User: The target is the cytochrome b5 heme-binding domain of human neuferricin. Where does this nanobody sit on it?

Target: FRLFIPEELSRYRGGPGDPGLYLALLGRVYDVSSGRRHYEPGSHYSGFAGRDASRAFVTGDCSEAGLVDDVSDLSAAEMLTLHNWLSFYEKNYVCVGRVT

Starting nanobody: QVQLQESGGGLVQAGGSLRLSCTTSGFTSAFYTISWFRQAPGEEREFVGEIDVHIDETRYADSVKGRFTISRDNAKNTFYLQMNSLKTEDTAVYYCARTFALGPDTGDPSDAGPWGQGTQVTVSS

Predicted complex (target, then binder):
């Protein structure tokens, strides 16, 4: 279990020479290598790799502006959606740390 | 709440074709797939294919690849499973379900839900 600063996490994009393929959701870091086809460089969801893009799980906005962790303006229903996603990641991927 | 209803099942001769429909409502989140599973008597539900509703990307189980095609009609909130070159081993109850996109490459029924009621497909020789 590790603590990641965002710059350190950004190295885990699954590319050549990268130390792994991780993403964060609500500050929890997951090893998503078993779902590599989604997250590897050039894939449709590669923008999630190496960052906390929690907001995009609600909005569907996969642009750089949308791949951010700011959830401060989300409704209770939207936060419930994020927690459902968190439960999905906990079931399907290994949590390896948190973002600090 | 998400609701799904399958239709279009029936009796068909081997080598024939059939198109199933999955009518959906209540989707409120990004990054879901609509997945088709089937269950023969005495068997576990098995993955058939899926469509990522955000990017329209499809994938299929090896047993149906090249014979089955998933498509959608956004105006009707309906997904289709076109089944061609049907074989007797395709006989099963077919289900559609919402699954989360972005998961591992396995089509695990335990991650699926909510489920529709299913539609029977019977392929005779």
């Amino acid at each position: 279990f590790r603590l990641f600063i965002p710059e350190e996490l950004s190295r885990y994009r699954g590319g050549p020479g990268d130390p792994g393929l991780y993403l964060a959701l609500l500050g929890r870091v997951y090893d998503v290598s078993s779902g590599r086809r989604h997250y590897e460089p050039g894939s449709h969801y590669s923008g999630f790799a190496g960052r906390d893009a929690s907001r995009a799980f609600v909005t569907g906005d996969c642009s750089e502006a949308g791949l951010v962790d700011d959830v401060s303006d989300l409704s209770a229903a939207e936060m419930l959606t994020l927690h459902n996603w968190l439960s999905f990641y906990e079931k399907n991927y290994v949590c390896v740390g948190r973002v600090t | 709440q998400v609701q799904l209803q399958e239709s279009g099942g029936g009796l068909v001769q081997a080598g024939g074709s059939l198109r199933l429909s999955c009518t959906t409502s209540g989707f409120t989140s990004a990054f879901y797939t609509i997945s088709w599973f089937r269950q023969a008597p005495g068997e576990e539900r098995e993955f058939v294919g899926e469509i990522d509703v955000h990017i329209d990307e499809t994938r299929y189980a090896d047993s149906v690849k090249g014979r089955f095609t998933i498509s959608r009609d956004n105006a009707k909130n309906t997904f289709y499973l076109q089944m061609n070159s049907l074989k007797t081993e395709d006989t099963a109850v077919y289900y559609c379900a919402r699954t989360f996109a972005l998961g591992p490459d396995t089509g695990d029924p335990s991650d699926a839900g909510p489920w529709g009621q299913g539609t029977q497909v019977t392929v005779s020789s």

Advisor: It covers helices and loops bearing the target's aromatic Tyr45, Trp85 and Phe88 and positively charged Arg37 and Lys91. Numbering is sequential along each chain, without an antibody scheme. All structures and binding effects here are computed, and would take experiments to confirm.

User: Each trial starts from the best design so far, the template. Assume Ala30Ile is introduced in the binder's CDR1. Is binding predicted to drop?

Advisor: No, it is predicted to stay level. Alanine only grazes the target, while isoleucine rests against its Thr59 and Gly60. Contacts elsewhere come and go, and the template stays.

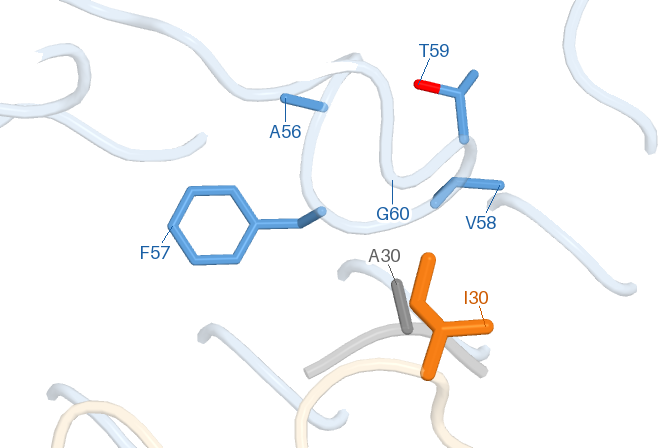
Ala30Ile, with the old side chain gray, the new one orange and target residues, including Thr59 and Gly60, blue. Here and below, any dashes link polar atoms that lie close in one sampled model; the text counts only contacts that most of the models share.

User: Is the Pro104Asp variant, in CDR3, predicted to be a poorer binder than the template?

Advisor: No, an equivalent one, so proline stays. Its ring lies against the target's Ser34, Asn92 and Tyr93. Aspartate keeps the Ser34 contact and makes a backbone hydrogen bond to Asn92, which may offset the lost packing.

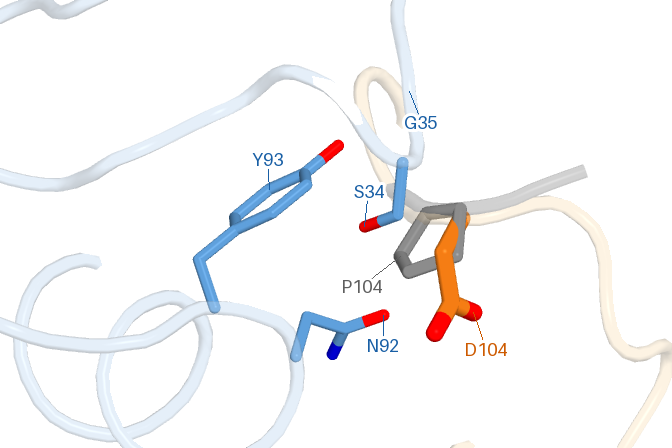
Pro104Asp beside target Ser34, Asn92 and Tyr93.

User: In the model, do His54Val in CDR2 and Gly103Met in CDR3 together tighten or loosen the complex?

Advisor: They loosen the modelled complex greatly, and neither is kept. Valine gives up histidine's packing against target Tyr45 and Gly60. Methionine reaches target Phe88 and Asn92, but neighbouring binder Leu102 loses its backbone hydrogen bond to target Tyr39. Either replacement could be responsible.

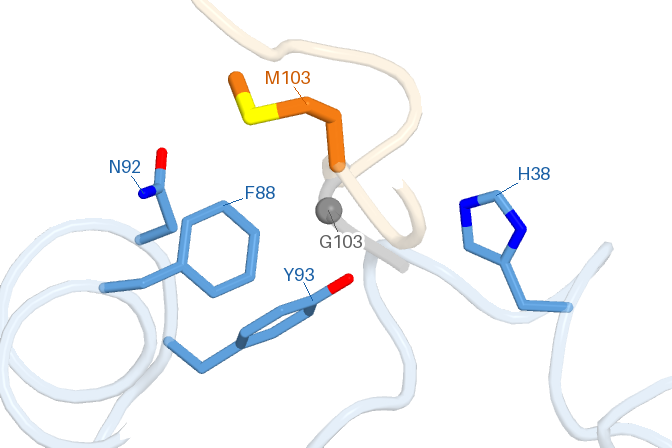
Gly103Met beside target His38, Phe88 and Asn92.

User: Assume Phe31Tyr is made in CDR1. Is binding expected to drop?

Advisor: Yes, it is expected to drop, so phenylalanine stays. It nestles among the target's Tyr45, Phe48, Phe57, Gly60, Cys62 and Trp85. Tyrosine keeps these neighbours and hydrogen-bonds to the target's Ala56 backbone, but burying a hydroxyl in this greasy pocket may cost more than the bond repays.

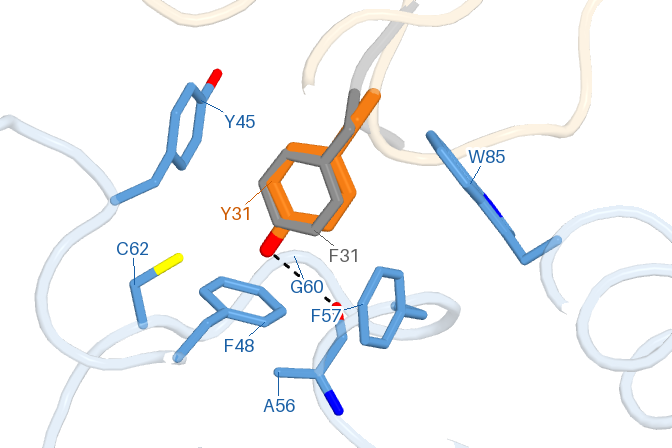
Phe31Tyr among target Tyr45, Phe48, Ala56, Phe57 and Trp85.

User: Is Phe100Tyr, in CDR3, a poorer binder in the predictions?

Advisor: No, it is predicted to be a better one, and becomes the template. Both rings lie against target Trp85 and Phe88, while the contact with Asn84 is lost. No new hydrogen bond appears, so the contacts leave the gain unexplained.

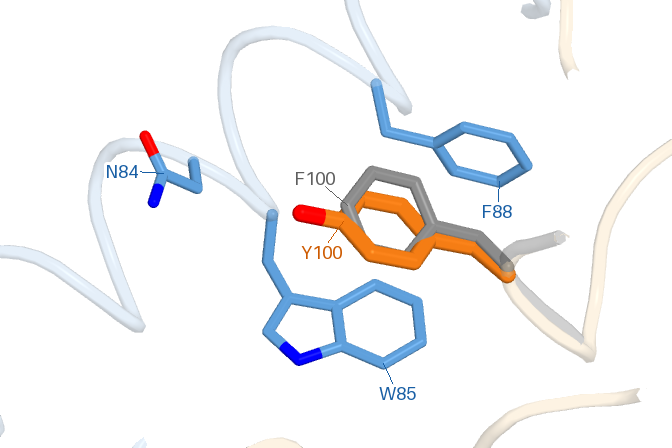
Phe100Tyr beside target Asn84, Trp85 and Phe88.

User: Do Ile55Pro in CDR2 and Asp111Leu in CDR3 tighten or loosen the modelled complex?

Advisor: They are predicted to loosen it greatly, with no reliable placement of the binder, and are dropped. In the template, Ile55 touches target His44 and Tyr45, and Asp111 forms a salt bridge with target Lys91. Proline may distort CDR2, and leucine cannot pair with a charge, but their effects are inseparable here.

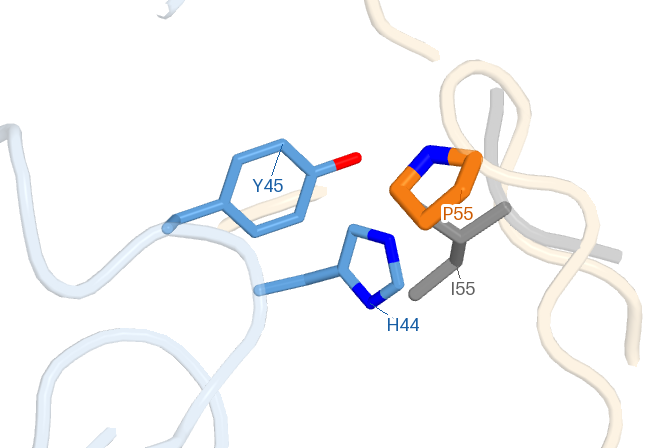
Ile55Pro with target His44 and Tyr45.

User: Suppose Leu102Trp goes into CDR3. Does predicted binding fall?

Advisor: No, it is predicted to hold level, and the template stays. Leucine contacts the target's His38, Tyr39, Tyr45 and Trp85, and its backbone hydrogen-bonds to Tyr39 and Tyr93. Tryptophan keeps all this and reaches target Phe48 and Phe57, yet the extra bulk brings no net benefit.

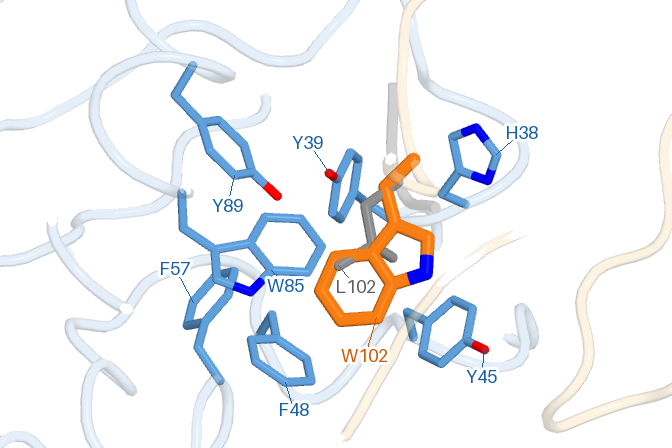
Leu102Trp among target Tyr39, Tyr45, Phe48 and Phe57.

User: Is the Leu102Gly variant expected to bind more poorly than the template?

Advisor: No, it is expected to bind about equally, and is not adopted. Glycine loses all of leucine's packing but preserves the backbone hydrogen bonds to target Tyr39 and Tyr93. With tryptophan also tolerated, the backbone seems to matter more here than the side chain.

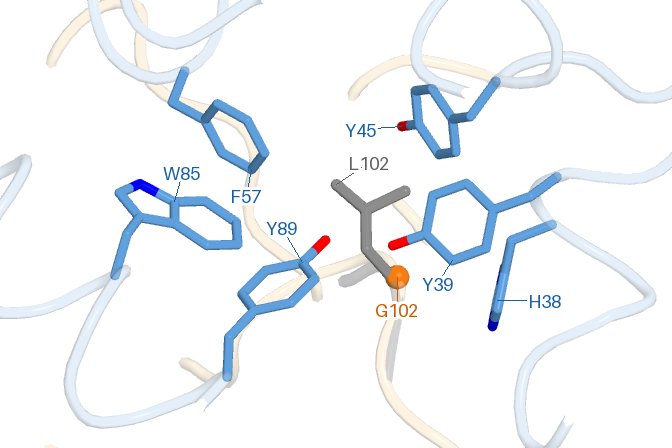
Leu102Gly among target His38, Tyr39, Tyr45 and Trp85.

User: In the model, does Leu102Gly with Asp111Asn tighten or loosen the complex?

Advisor: Neither; modelled binding is about unchanged, so the template stays. Glycine again keeps the backbone bonds. Asparagine trades the salt bridge for hydrogen bonds to target Lys91 and Asn92 and packing against Phe88, apparently an even exchange.

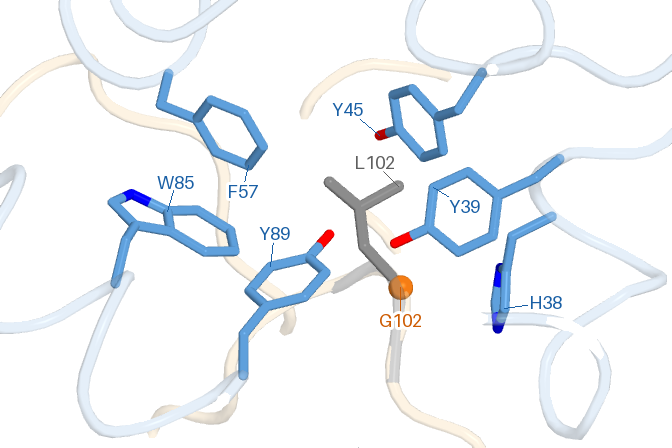
Leu102Gly, from the paired replacements, near target Tyr39 and Trp85.

User: Assume Pro104Glu is introduced. Is binding predicted to drop?

Advisor: Yes, a steep drop is predicted, and proline stays. Glutamate touches and hydrogen-bonds to target Ser34 and Tyr93, but loses proline's contact with Asn92. Binder Glu57 also loses its salt bridge to target Arg37, though that happens harmlessly with Leu102Trp. Since aspartate is tolerated here, length may be the trouble more than charge.

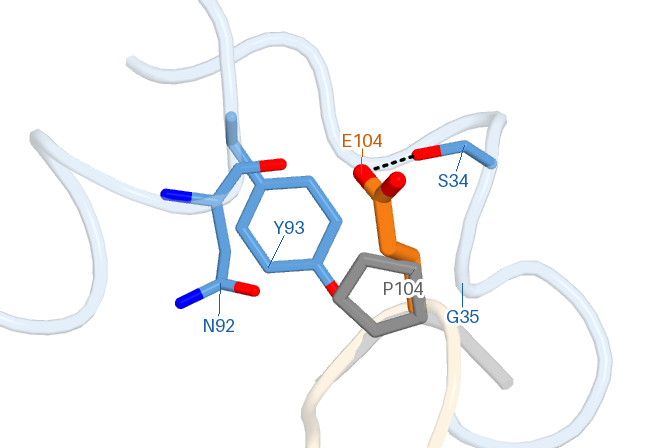
Pro104Glu beside target Ser34, Asn92 and Tyr93.

User: Is a variant with His54Met and Pro104Gln a poorer predicted binder?

Advisor: Yes, far poorer in the model, and it is discarded. Methionine only brushes target Tyr45, where histidine packs. Glutamine hydrogen-bonds to the target's Asn92 backbone but loses proline's packing against Asn92 and Tyr93. This fits a dislike of long side chains at binder position 104, though His54Met may contribute.

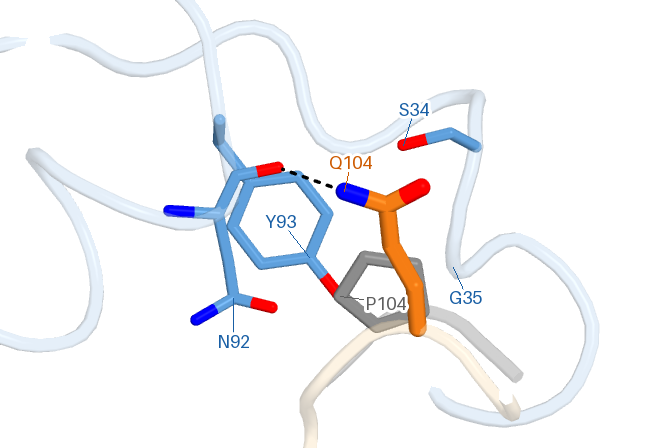
Pro104Gln beside target Ser34, Asn92 and Tyr93.

User: Does Ser29Asp, in CDR1, tighten or loosen the computed complex?

Advisor: It tightens the computed complex and joins Tyr100 in the template. Serine hydrogen-bonds to target Trp85, whereas aspartate merely skims target Thr81. The contacts do not account for the improvement.

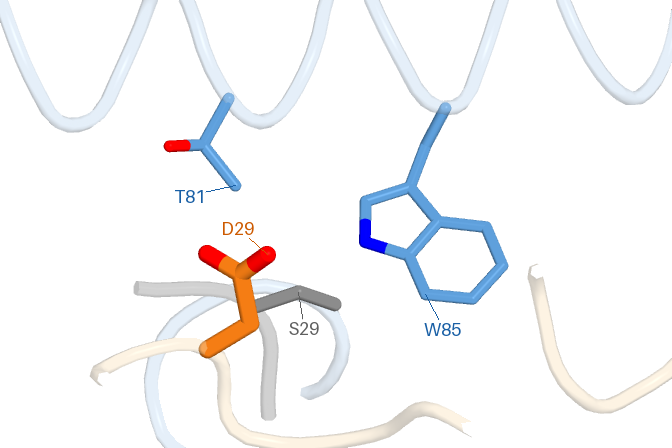
Ser29Asp near target Thr81 and Trp85.

User: Suppose Tyr100Met and Ala101Tyr enter CDR3 together. Is binding expected to fall?

Advisor: Yes, it is expected to fall sharply, so neither carries forward. Methionine still touches target Trp85 and Phe88 and adds Asn84. Alanine makes little contact, while its tyrosine replacement packs against and hydrogen-bonds to target Tyr45. Binder Asp52 and His54 lose their packing there, suggesting that the new ring crowds CDR2, though neither replacement is tested alone.

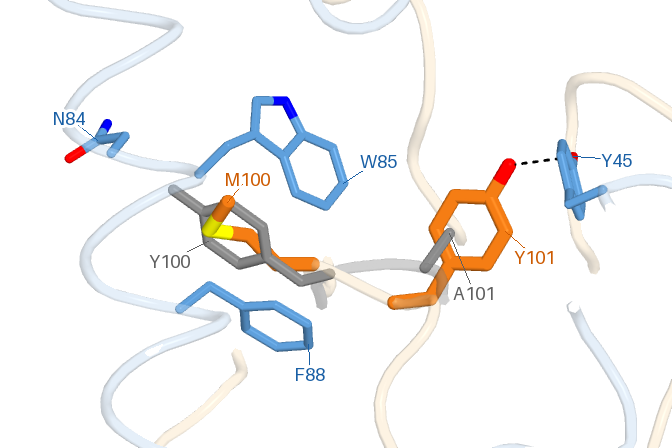
Tyr100Met and Ala101Tyr with target Tyr45, Asn84, Trp85 and Phe88.

User: Is the variant with Asp29Gln and Tyr100Phe predicted to be a poorer binder?

Advisor: Yes, predicted to be poorer, and the template holds. Glutamine swaps a faint contact with target Thr81 for one with Trp85. Phenylalanine keeps target Trp85 and Phe88 and adds Asn84. Both replacements remove residues that brought earlier gains, so both may contribute.

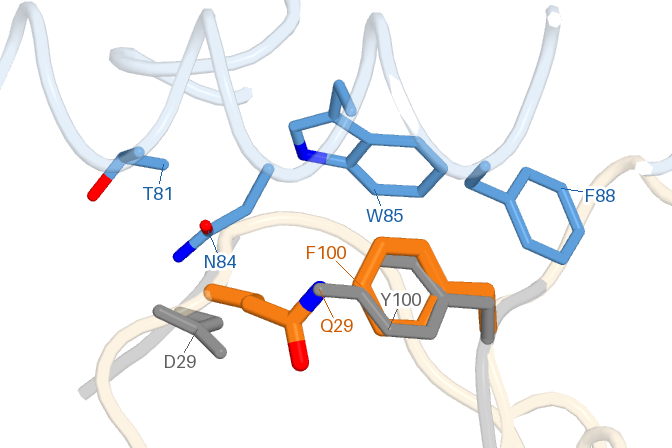
Tyr100Phe and Asp29Gln with target Thr81, Asn84, Trp85 and Phe88.

User: On the template that now carries Asp29, do Leu102Gly and Asp111Asn tighten or loosen the modelled complex?

Advisor: They tighten it slightly in the model, and both are kept. Glycine sheds leucine's packing but retains the backbone bonds. Asparagine keeps aspartate's contacts with target Phe88 and Asn92, and a hydrogen bond replaces the Lys91 salt bridge. Binder Ser110 gains a backbone bond to that lysine. The same pair is neutral with binder Ser29, so this small benefit may depend on context and belongs to neither replacement individually.

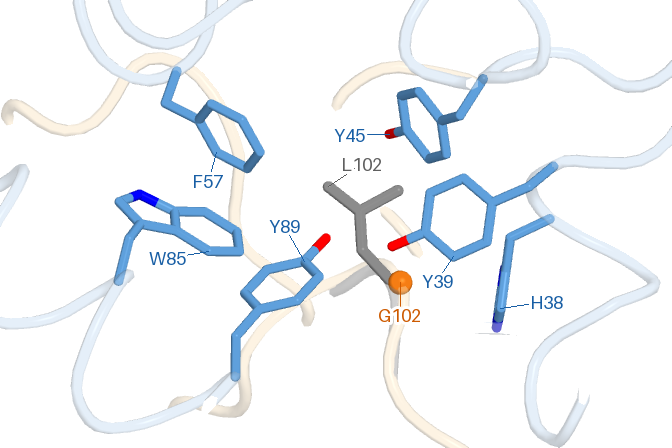
Leu102Gly among target His38, Tyr39, Phe57 and Trp85.

User: Assume Gly103Asn is introduced. Does predicted binding drop?

Advisor: Yes, it is predicted to drop, and glycine stays. Asparagine keeps the backbone hydrogen bond to target His38 and reaches Phe88, but binder Gly102 loses its bond to target Tyr39. That bond also vanishes in the trial containing Gly103Met, suggesting that a side chain here disturbs the loop.

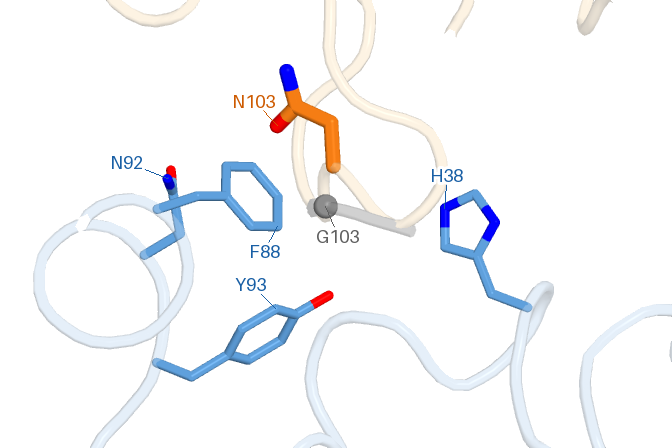
Gly103Asn beside target His38, Phe88 and Tyr93.

User: Is the Tyr100Leu variant expected to be a poorer binder?

Advisor: No, it is expected to be equivalent, so tyrosine remains. Leucine loses target Asn84 but still lies against Trp85 and Phe88, so covering those rings apparently does not require an aromatic side chain.

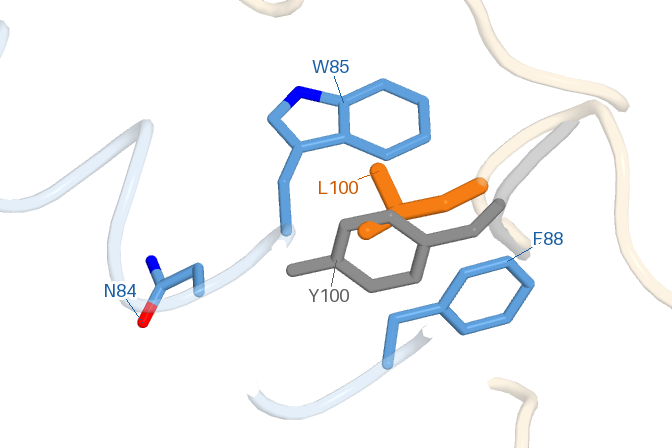
Tyr100Leu beside target Asn84, Trp85 and Phe88.

User: In the model, does Glu57Gln in CDR2 tighten or loosen the complex?

Advisor: Neither; modelled binding is much the same, and glutamate stays. Its salt bridge to target Arg37 becomes a hydrogen bond. Binder Glu50 and Asp105 still pair with that arginine, which may make this charge dispensable.

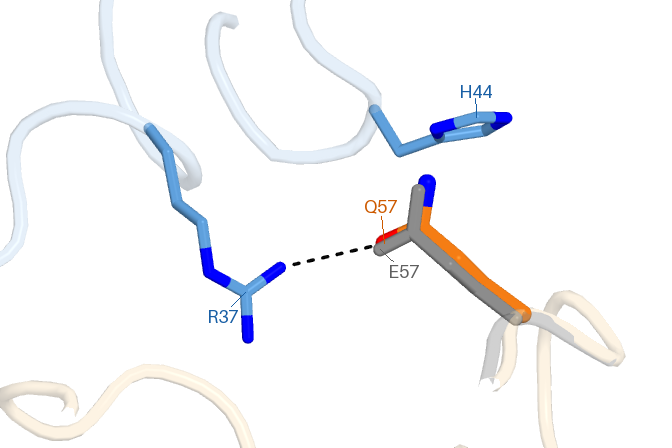
Glu57Gln beside target Arg37 and His44.

User: Which design is best overall?

Advisor: The one carrying Ser29Asp, Phe100Tyr, Leu102Gly and Asp111Asn. It is predicted to bind far better than the starting nanobody, with a confidently modelled interface.

Final nanobody: QVQLQESGGGLVQAGGSLRLSCTTSGFTDAFYTISWFRQAPGEEREFVGEIDVHIDETRYADSVKGRFTISRDNAKNTFYLQMNSLKTEDTAVYYCARTYAGGPDTGDPSNAGPWGQGTQVTVSS

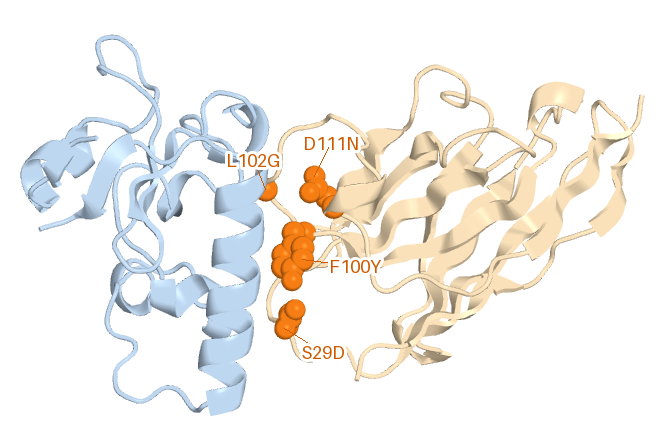
The whole final complex, with the target pale blue, the binder pale orange and side chains that differ from the start as orange spheres.

User: What does this target want from a binder?

Advisor: In the binder's CDR1, the predictions favor phenylalanine over tyrosine in the aromatic pocket at 31, and aspartate at 29 for reasons the contacts do not reveal. Binder Asp52 and Ile55 meet target Tyr45 and His44, while acidic residues at binder positions 50, 57 and 105 surround target Arg37, with glutamine acceptable at 57.

In CDR3, they favor tyrosine or leucine at 100 against target Trp85 and Phe88. Binder positions 102 and 103 supply backbone hydrogen bonds to target His38, Tyr39 and Tyr93, with 102 accepting very different sizes and 103 preferring glycine. Proline or aspartate suits binder position 104, and asparagine or aspartate suits 111, facing target Lys91.

The predictions disfavor asparagine at 103 and glutamate at 104. Replacing binder His54, or introducing Pro55, Met100, Tyr101, Met103, Gln104 or Leu111, accompanies large predicted losses, but only in pairs, so the individual cost of each is uncertain.